# Editing a nanobody against ribosomal protein L20

The target is archaeal 50S ribosomal protein L20.

Target sequence: MPSKSEPRKWARVAPGKLYGWHKDMPQAKRWTLISRAVKRDSYATIVRRLNQLRNLTKDRGTKAIAAKDMAYLKKKFKK

Starting nanobody, numbered sequentially along the chain: QVQLQESGGGLVQPGGSLRLSCIASGRTLDDYRMGWFRQVPGKERTFVSGIYWGVGKAYYVNSVKGRFTISRDRAKNTVYLQMNSLKPEDTAVYYCAAQDLATYTEYWGQGTQVTVSS

Predicted structure:
């Protein structure tokens, strides 16, 4: 249940402006989301955000899925 | 699905100390950061301090560095804000917040009043 108000800011950008990406999503949905995010913001930006998330969490599933999705983006967008 | 409850606010004199607590329930916090915000009537809520729950890395706005310390206790699912050397300008309602680092989903407590006055 989200709160009634949006935060103004957290003084630092969260790593995950990833447009709804989550480790528990089906792979096809995750890959569609991050591919579209690359087109909006850039490959370098989205890979950096996934890597920041990987480095700031202790959730092993999130770490593994973020790494997997970074590898997918590299294959798709970096020849 | 994360519920947050603050406590520990009160009235203190300038130079005094308070420790705020925020207990979280509902899910694990490893993908979250938690933080404290404060609000003075008639103004927007402003960020005070944050902590990445998983790795425990803390950060602060400049006006509270050296005076405030954020910490967490994983066993109790609790975030603390130790506030030392309090000033009248620290008077506000303090809110605990949690944000999923990937989805930006946010949860908020109801706030606890801190009043610094002689």
């Amino acid at each position: 249940m989200p709160s009634k108000s949006e935060p103004r800011k957290w003084a630092r950008v969260a790593p995950g402006k990833l447009y709804g990406w989550h480790k528990d999503m089906p792979q096809a949905k995750r890959w569609t989301l991050i591919s579209r995010a690359v087109k909006r913001d850039s490959y370098a930006t989205i890979v950096r955000r996934l890597n920041q998330l990987r480095n700031l969490t202790k959730d092993r599933g999130t770490k593994a899925i973020a790494a997997k999705d970074m590898a997918y983006l590299k294959k798709k967008f970096k020849k | 699905q994360v519920q947050l409850q603050e406590s520990g606010g009160g009235l203190v004199q300038p130079g005094g100390s308070l420790r705020l607590s925020c207990i979280a329930s509902g899910r694990t916090l490893d993908d979250y950061r938690m933080g404290w915000f404060r609000q003075v009537p008639g103004k927007e809520r402003t960020f005070v301090s944050g902590i990445y729950w998983g790795v425990g890395k803390a950060y602060y706005v400049n006006s509270v560095k050296g005076r405030f310390t954020i910490s967490r206790d994983r066993a109790k699912n609790t975030v603390y804000l130790q506030m030392n050397s309090l000033k009248p300008e620290d008077t506000a309602v303090y809110y605990c917040a949690a944000q999923d680092l990937a989805t930006y989903t946010e949860y908020w407590g109801q706030g606890t009043q801190v009043t610094v006055s002689s």

Every structure and effect reported here comes from computer prediction rather than measurement.

## Step 1: Asp30 to Ile, Gly54 to Pro

The predicted effect of these edits on binding, judged against the starting design, was a large reduction. In CDR1, Asp30 had rested against the target's Lys58 and Asp59, with a backbone hydrogen bond to Thr57. Gly54, in CDR2, only grazed the target. The variant had no reliable pose, so either edit could have been responsible.

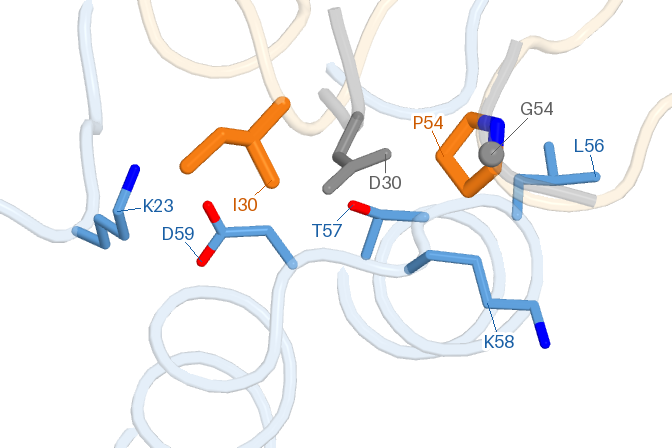
Asp30 to Ile and Gly54 to Pro, overlaid on the earlier pose near target Leu56 through Asp59, with old side chains gray, new ones orange and target residues blue. Each close-up shows one of several predicted models, with close polar atoms joined by dashes; the discussion ignores those that don't recur across predictions.

## Step 2: Arg33 to Met, Tyr107 to Asp

Predicted affinity after these edits stood below that of the current lead, still the starting design. Arg33, in CDR1, had lain against the target's Trp10 and Ala14 and hydrogen-bonded to its Arg12 backbone, a bond methionine's side chain cannot donate. Tyr107, in CDR3, had no consistent contact. That makes Arg33 the likelier cause, though the variant's placement was too uncertain to tell.

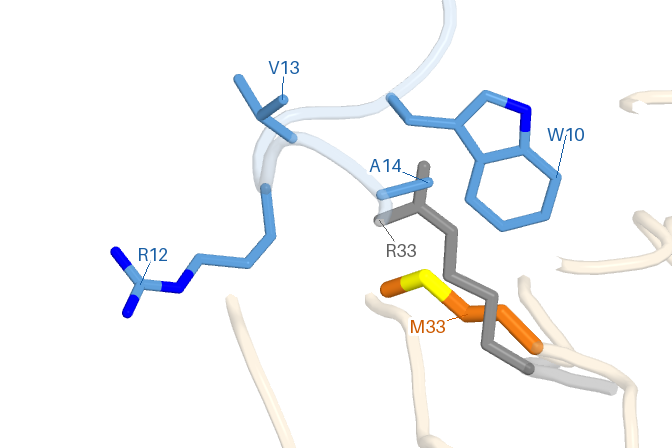
Arg33 to Met beside target Trp10, Arg12 and Ala14.

## Step 3: Leu101 to Pro

According to the prediction, this variant bound far worse than the current lead. In CDR3, Leu101 had touched the target's Pro15 and Leu53 and shared a backbone hydrogen bond with Gly16. Proline has less reach, lacks a backbone NH and constrains the loop, any of which might explain why no convincing complex emerged.

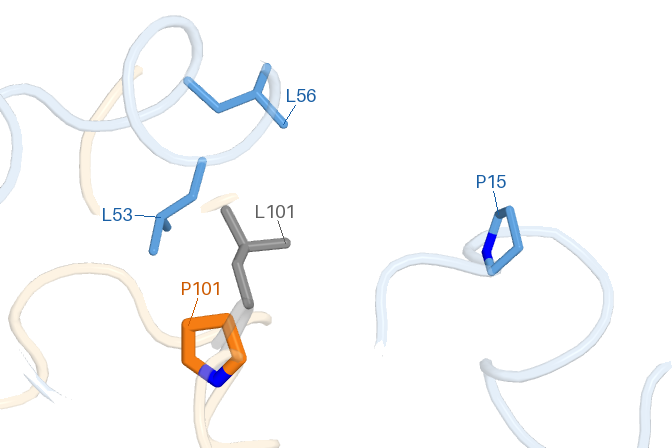
Leu101 to Pro near target Pro15, Leu53 and Leu56.

## Step 4: Arg33 to Val, Glu106 to Ile

The modelled effect on binding was a large reduction from the current lead. Valine could offer neither Arg33's length nor its side-chain hydrogen bond. Glu106, in CDR3, had hydrogen-bonded to the target's Trp10 while sitting near the like-charged Glu6. Both edits removed polar groups around Trp10, but their shares of the loss were unclear, and the pose was unresolved.

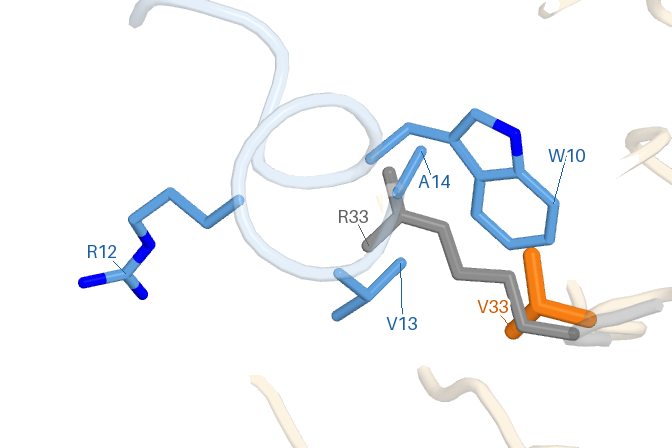
Arg33 to Val next to target Trp10, Arg12 and Ala14.

## Step 5: Gly35 to Tyr

Expected affinity after this edit fell below that of the current lead. Gly35, in CDR1, had just brushed the target's Trp10, which was surrounded by the binder's Arg33, Phe37, Phe47, Ala97 and Gln99. The variant could not be placed with confidence. Glycine probably left room for the tryptophan that a tyrosine ring would occupy.

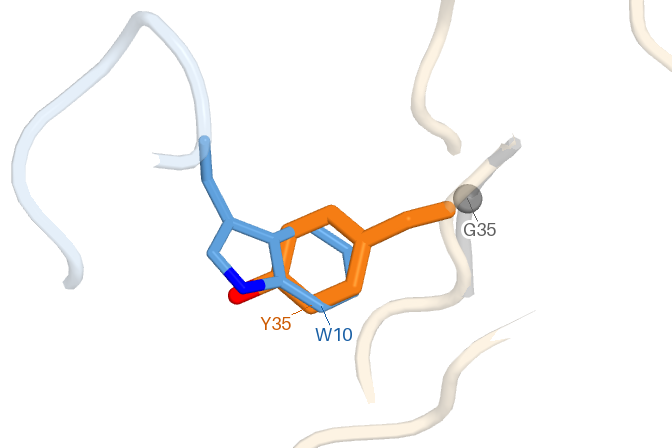
Gly35 to Tyr, overlaid on the earlier pose beside target Trp10.

## Step 6: Tyr52 to Ala

The alanine variant was predicted to bind far worse than the current lead. Tyr52, in CDR2, had leaned on the target's Leu56, and without its ring there was no dependable pose. A methyl group was presumably too small to cover this hydrophobic spot.

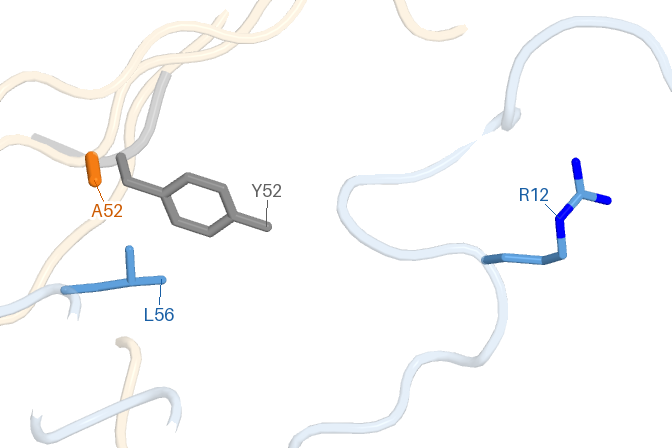
Tyr52 to Ala near target Arg12 and Leu56.

## Step 7: Tyr52 to Phe, Tyr59 to Phe

The computed effect on binding was an improvement, and this variant became the current lead. Both CDR2 rings lost their hydroxyls. Phe52 kept the target's Leu56 and added Arg12. Phe59 still touched Arg12 but traded a hydrogen bond to the Trp10 backbone for packing against that residue.

Plain rings may suit this largely nonpolar surface better, although CDR3 shifted too: Ala102 gained the target's Leu53, while Leu101 lost its bond to Gly16.

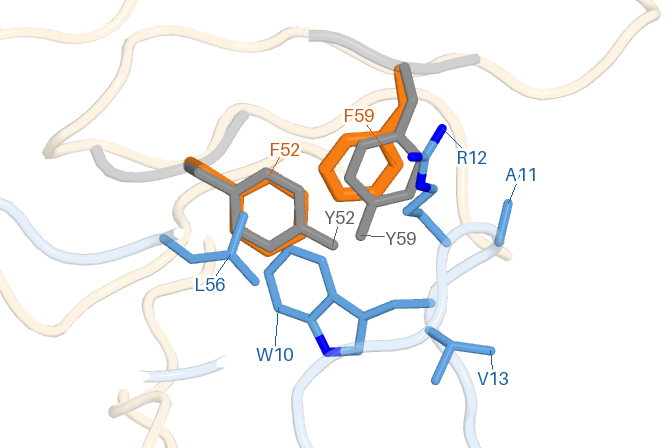
Tyr52 to Phe and Tyr59 to Phe against target Trp10 through Val13 and Leu56.

## Step 8: Arg33 to Tyr, Phe52 to Leu

Predicted affinity after these edits stood far below that of the current lead. Arg33 had been touching the target's Trp10 and bonding to the Arg12 backbone, while Phe52 covered Arg12 and Leu56. A rigid ring replaced a flexible cation, and a smaller, branched side chain replaced a flat one. No trustworthy pose remained to show which mattered more.

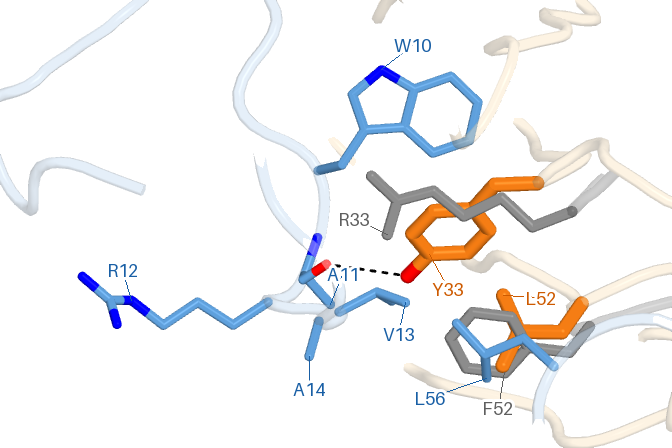
Arg33 to Tyr and Phe52 to Leu near target Trp10 through Ala14 and Leu56.

## Step 9: Ala102 to Ile, Tyr104 to Gln

According to the prediction, this CDR3 variant bound far better than the current lead, which it replaced. Ala102 had touched the target's Trp21 and Leu53; isoleucine kept both and reached His22, plausibly filling that recess more fully. Gln104 retained tyrosine's hydrogen bond to the target's Gly16 backbone and its contact with Lys17, but let go of Pro15.

The binder's Leu101 and Thr103 also lost contacts, so fit may have mattered more than coverage. Neither edit was tested alone.

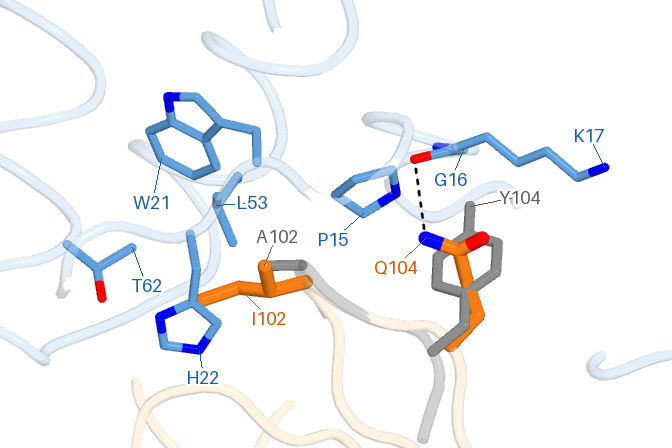
Ala102 to Ile and Tyr104 to Gln among target Pro15 through Lys17, Trp21, His22 and Leu53.

## Step 10: Asp30 to Pro, Gly54 to Tyr

The predicted effect on binding, relative to the current lead, was a large reduction. Asp30 had kept its backbone bond to the target's Thr57, and Gly54 lay at the fringe of Leu56 and Lys58. Proline could have distorted CDR1, or tyrosine crowded CDR2. As in step 1, changing both positions left the pose uncertain.

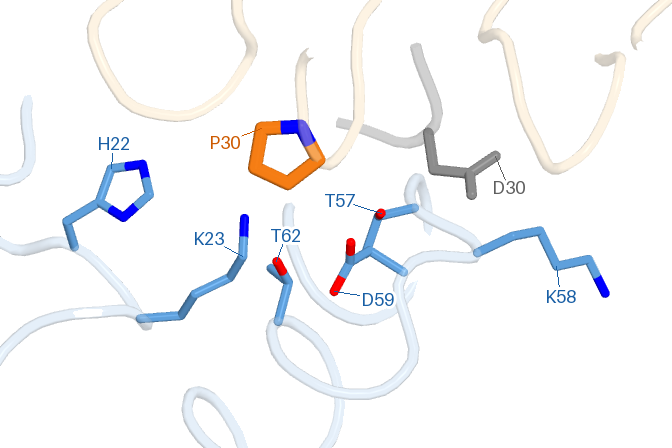
Asp30 to Pro, overlaid on the earlier pose near target Thr57, Lys58 and Asp59.

## Step 11: Asp31 to Leu, Gln104 to Lys

Modelled affinity dropped far below that of the current lead, with no credible pose. In CDR1, Asp31 had formed a salt bridge with the target's Lys23 and hydrogen bonds to Thr57 and Thr62, none of which leucine's side chain can make. Lys104 put a positive charge where glutamine had touched the target's Lys17. Either edit could have hurt.

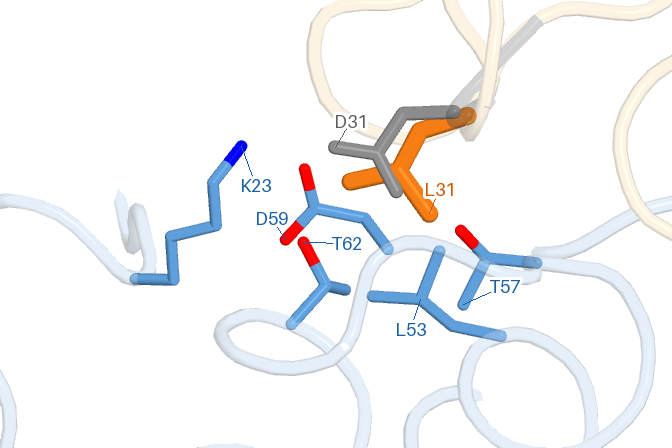
Asp31 to Leu, overlaid on the earlier pose near target Lys23, Thr57 and Thr62.

## Step 12: Gly54 to Ala, Ile102 to Thr

This variant was expected to bind far worse than the current lead, and its position on the target was unsettled. Threonine is smaller and more polar than Ile102, so it probably suited the target's Trp21, His22 and Leu53 less well. Gly54 made little contact, but even alanine could have restricted a backbone turn there.

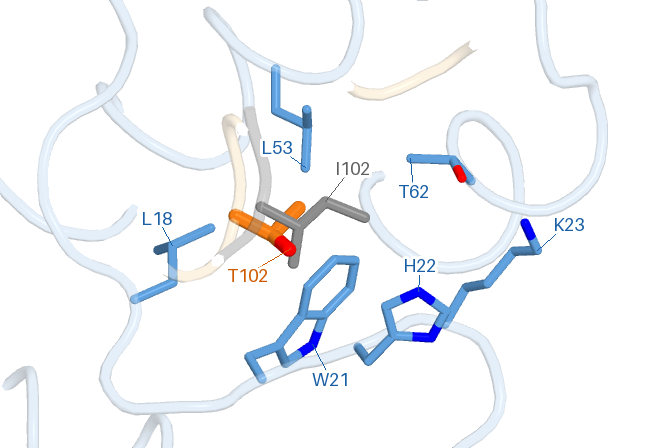
Ile102 to Thr facing target Trp21, His22 and Leu53.

## Step 13: Met34 to Leu, Ile102 to Tyr

The computed effect on binding was a large reduction from the current lead. Tyr102 kept isoleucine's partners and also hydrogen-bonded to the target's Thr62. In CDR1, Leu34 skimmed the target's Trp10 just as methionine had. Elsewhere, the binder's Arg74 came near the like-charged target Lys58. These contacts did not readily explain so large a loss; strain from either edit was possible.

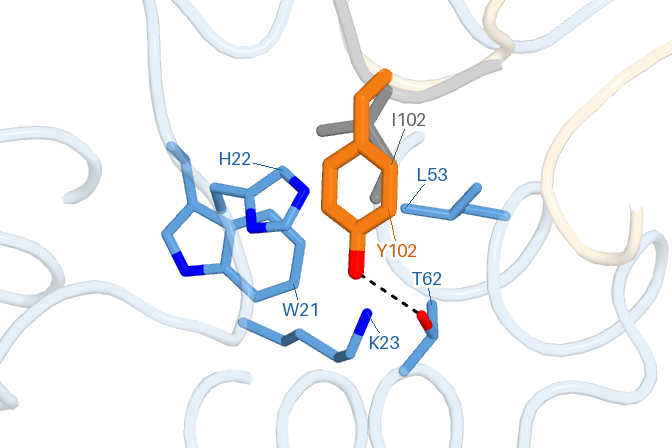
Ile102 to Tyr among target Trp21, His22, Leu53 and Thr62.

## Step 14: Glu106 to Thr

Predicted affinity after this edit rose above that of the current lead, and the variant took its place. Glu106 had hydrogen-bonded to the target's Trp10, whereas threonine made no lasting contact. Meanwhile, the binder's Arg33 moved its backbone partner from the target's Arg12 to Trp10 and picked up Ala14, and framework Phe47 shifted from Ala11 to Lys9. Releasing Trp10 may have let this stretch of the target settle more comfortably.

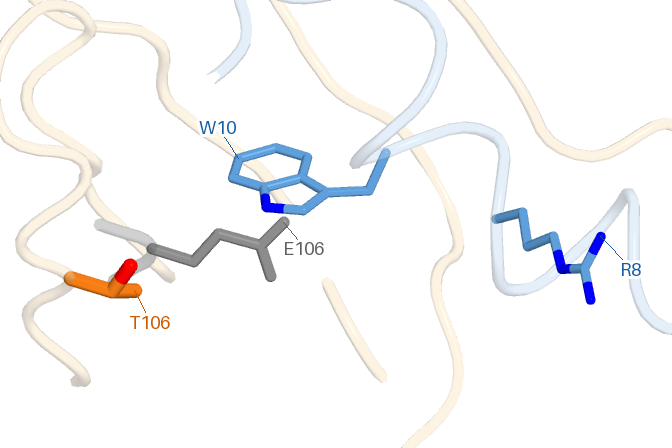
Glu106 to Thr near target Arg8 and Trp10.

## Step 15: Arg33 to Gly, Phe52 to Leu

According to the prediction, this variant bound far worse than the current lead. Glycine removed the side chain that had held the target's Trp10 and Ala14, and leucine replaced a ring now spanning Val13, Ala14 and Leu56. No firm pose emerged. Thinning two neighboring contacts probably weakened this patch, though neither edit was isolated.

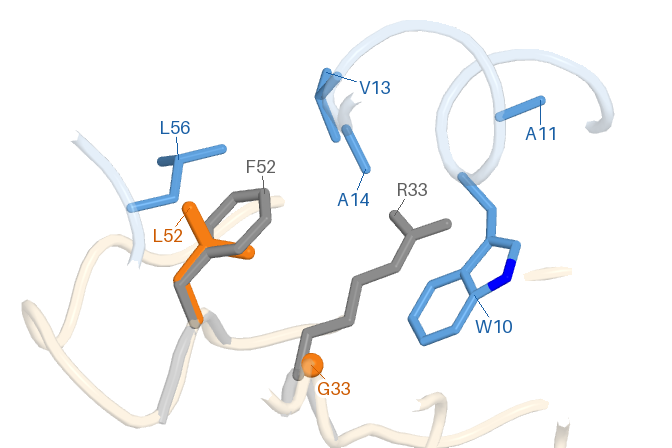
Arg33 to Gly and Phe52 to Leu, overlaid on the earlier pose near target Trp10, Val13, Ala14 and Leu56.

## Step 16: Asp31 to Glu

The predicted effect of this edit on binding, judged against the current lead, was a large reduction. Glutamate preserved the salt bridge to the target's Lys23 and the hydrogen bond to Thr62, but lost the bond to Thr57 and the packing against Thr62. The binder's Gln104 also slipped off the target's Lys17. With the charge unchanged, one extra methylene was apparently too much for this polar site.

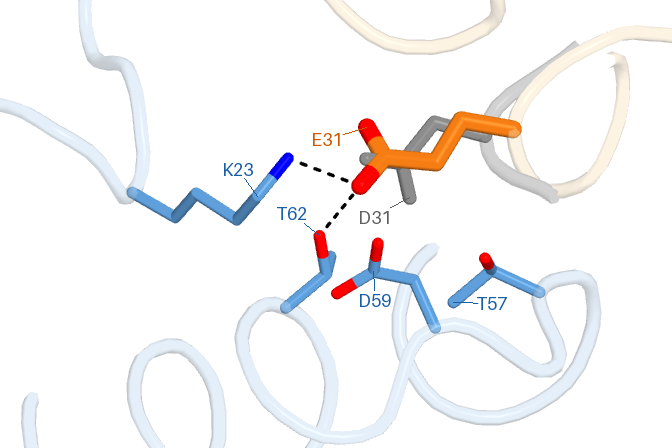
Asp31 to Glu among target Lys23, Thr57, Asp59 and Thr62.

## Step 17: Phe52 to Tyr, Phe59 to Tyr

Computed affinity after restoring both hydroxyls stood far below that of the current lead. Tyr52 gained a hydrogen bond to the target's Val13 backbone but stopped packing against Val13 and Ala14, and Tyr59 lost the target's Lys9. Together with step 7, this suggested that close ring packing was worth more here than a hydrogen bond.

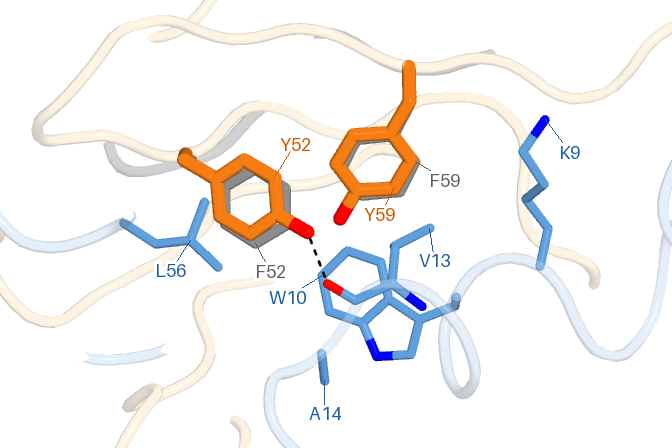
Phe52 to Tyr and Phe59 to Tyr near target Lys9, Trp10, Val13, Ala14 and Leu56.

## What this target wants from a binder

The best design came from step 14 and carried Tyr52 to Phe, Tyr59 to Phe, Ala102 to Ile, Tyr104 to Gln and Glu106 to Thr. It had a confidently modelled interface and was predicted to bind far better than the start.

Final sequence: QVQLQESGGGLVQPGGSLRLSCIASGRTLDDYRMGWFRQVPGKERTFVSGIFWGVGKAFYVNSVKGRFTISRDRAKNTVYLQMNSLKPEDTAVYYCAAQDLITQTTYWGQGTQVTVSS

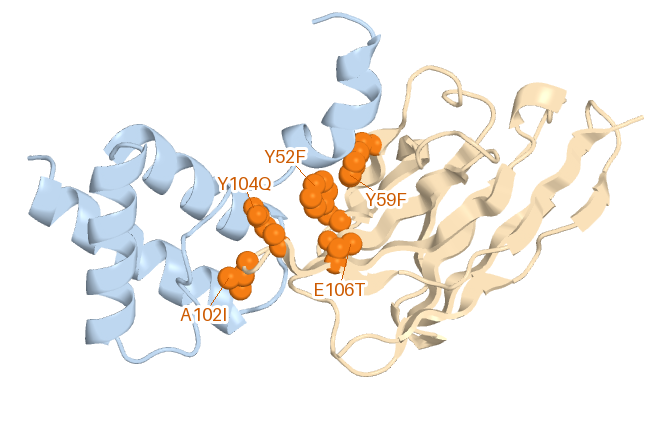
The final complex, with the target pale blue, the binder pale orange and side chains that differ from the start as orange spheres.

The predictions favor enclosing the target's helical Trp10 with the binder's Arg33, Phe37, Phe47, Phe59 and Gln99, leaving Gly35 small and using threonine over glutamate at 106. They prefer phenylalanines as a pair at 52 and 59, with Phe52 covering the target's Val13, Ala14 and Leu56.

In CDR3, they favor Leu101 against the target's Leu56, and Ile102 against Trp21, His22 and Leu53, paired with a neutral, polar Gln104 beside Lys17. In CDR1, they favor the short acid Asp31 for the target's Lys23, Thr57 and Thr62, with Asp30's backbone holding the adjoining target loop.

On the binder, the predictions argue against lengthening Asp31, stripping the ring from 52, filling position 35 or putting proline at 101. Replacing Asp30, Arg33, Gly54 or Ile102 also fared badly, but always alongside another edit, so those warnings are less certain.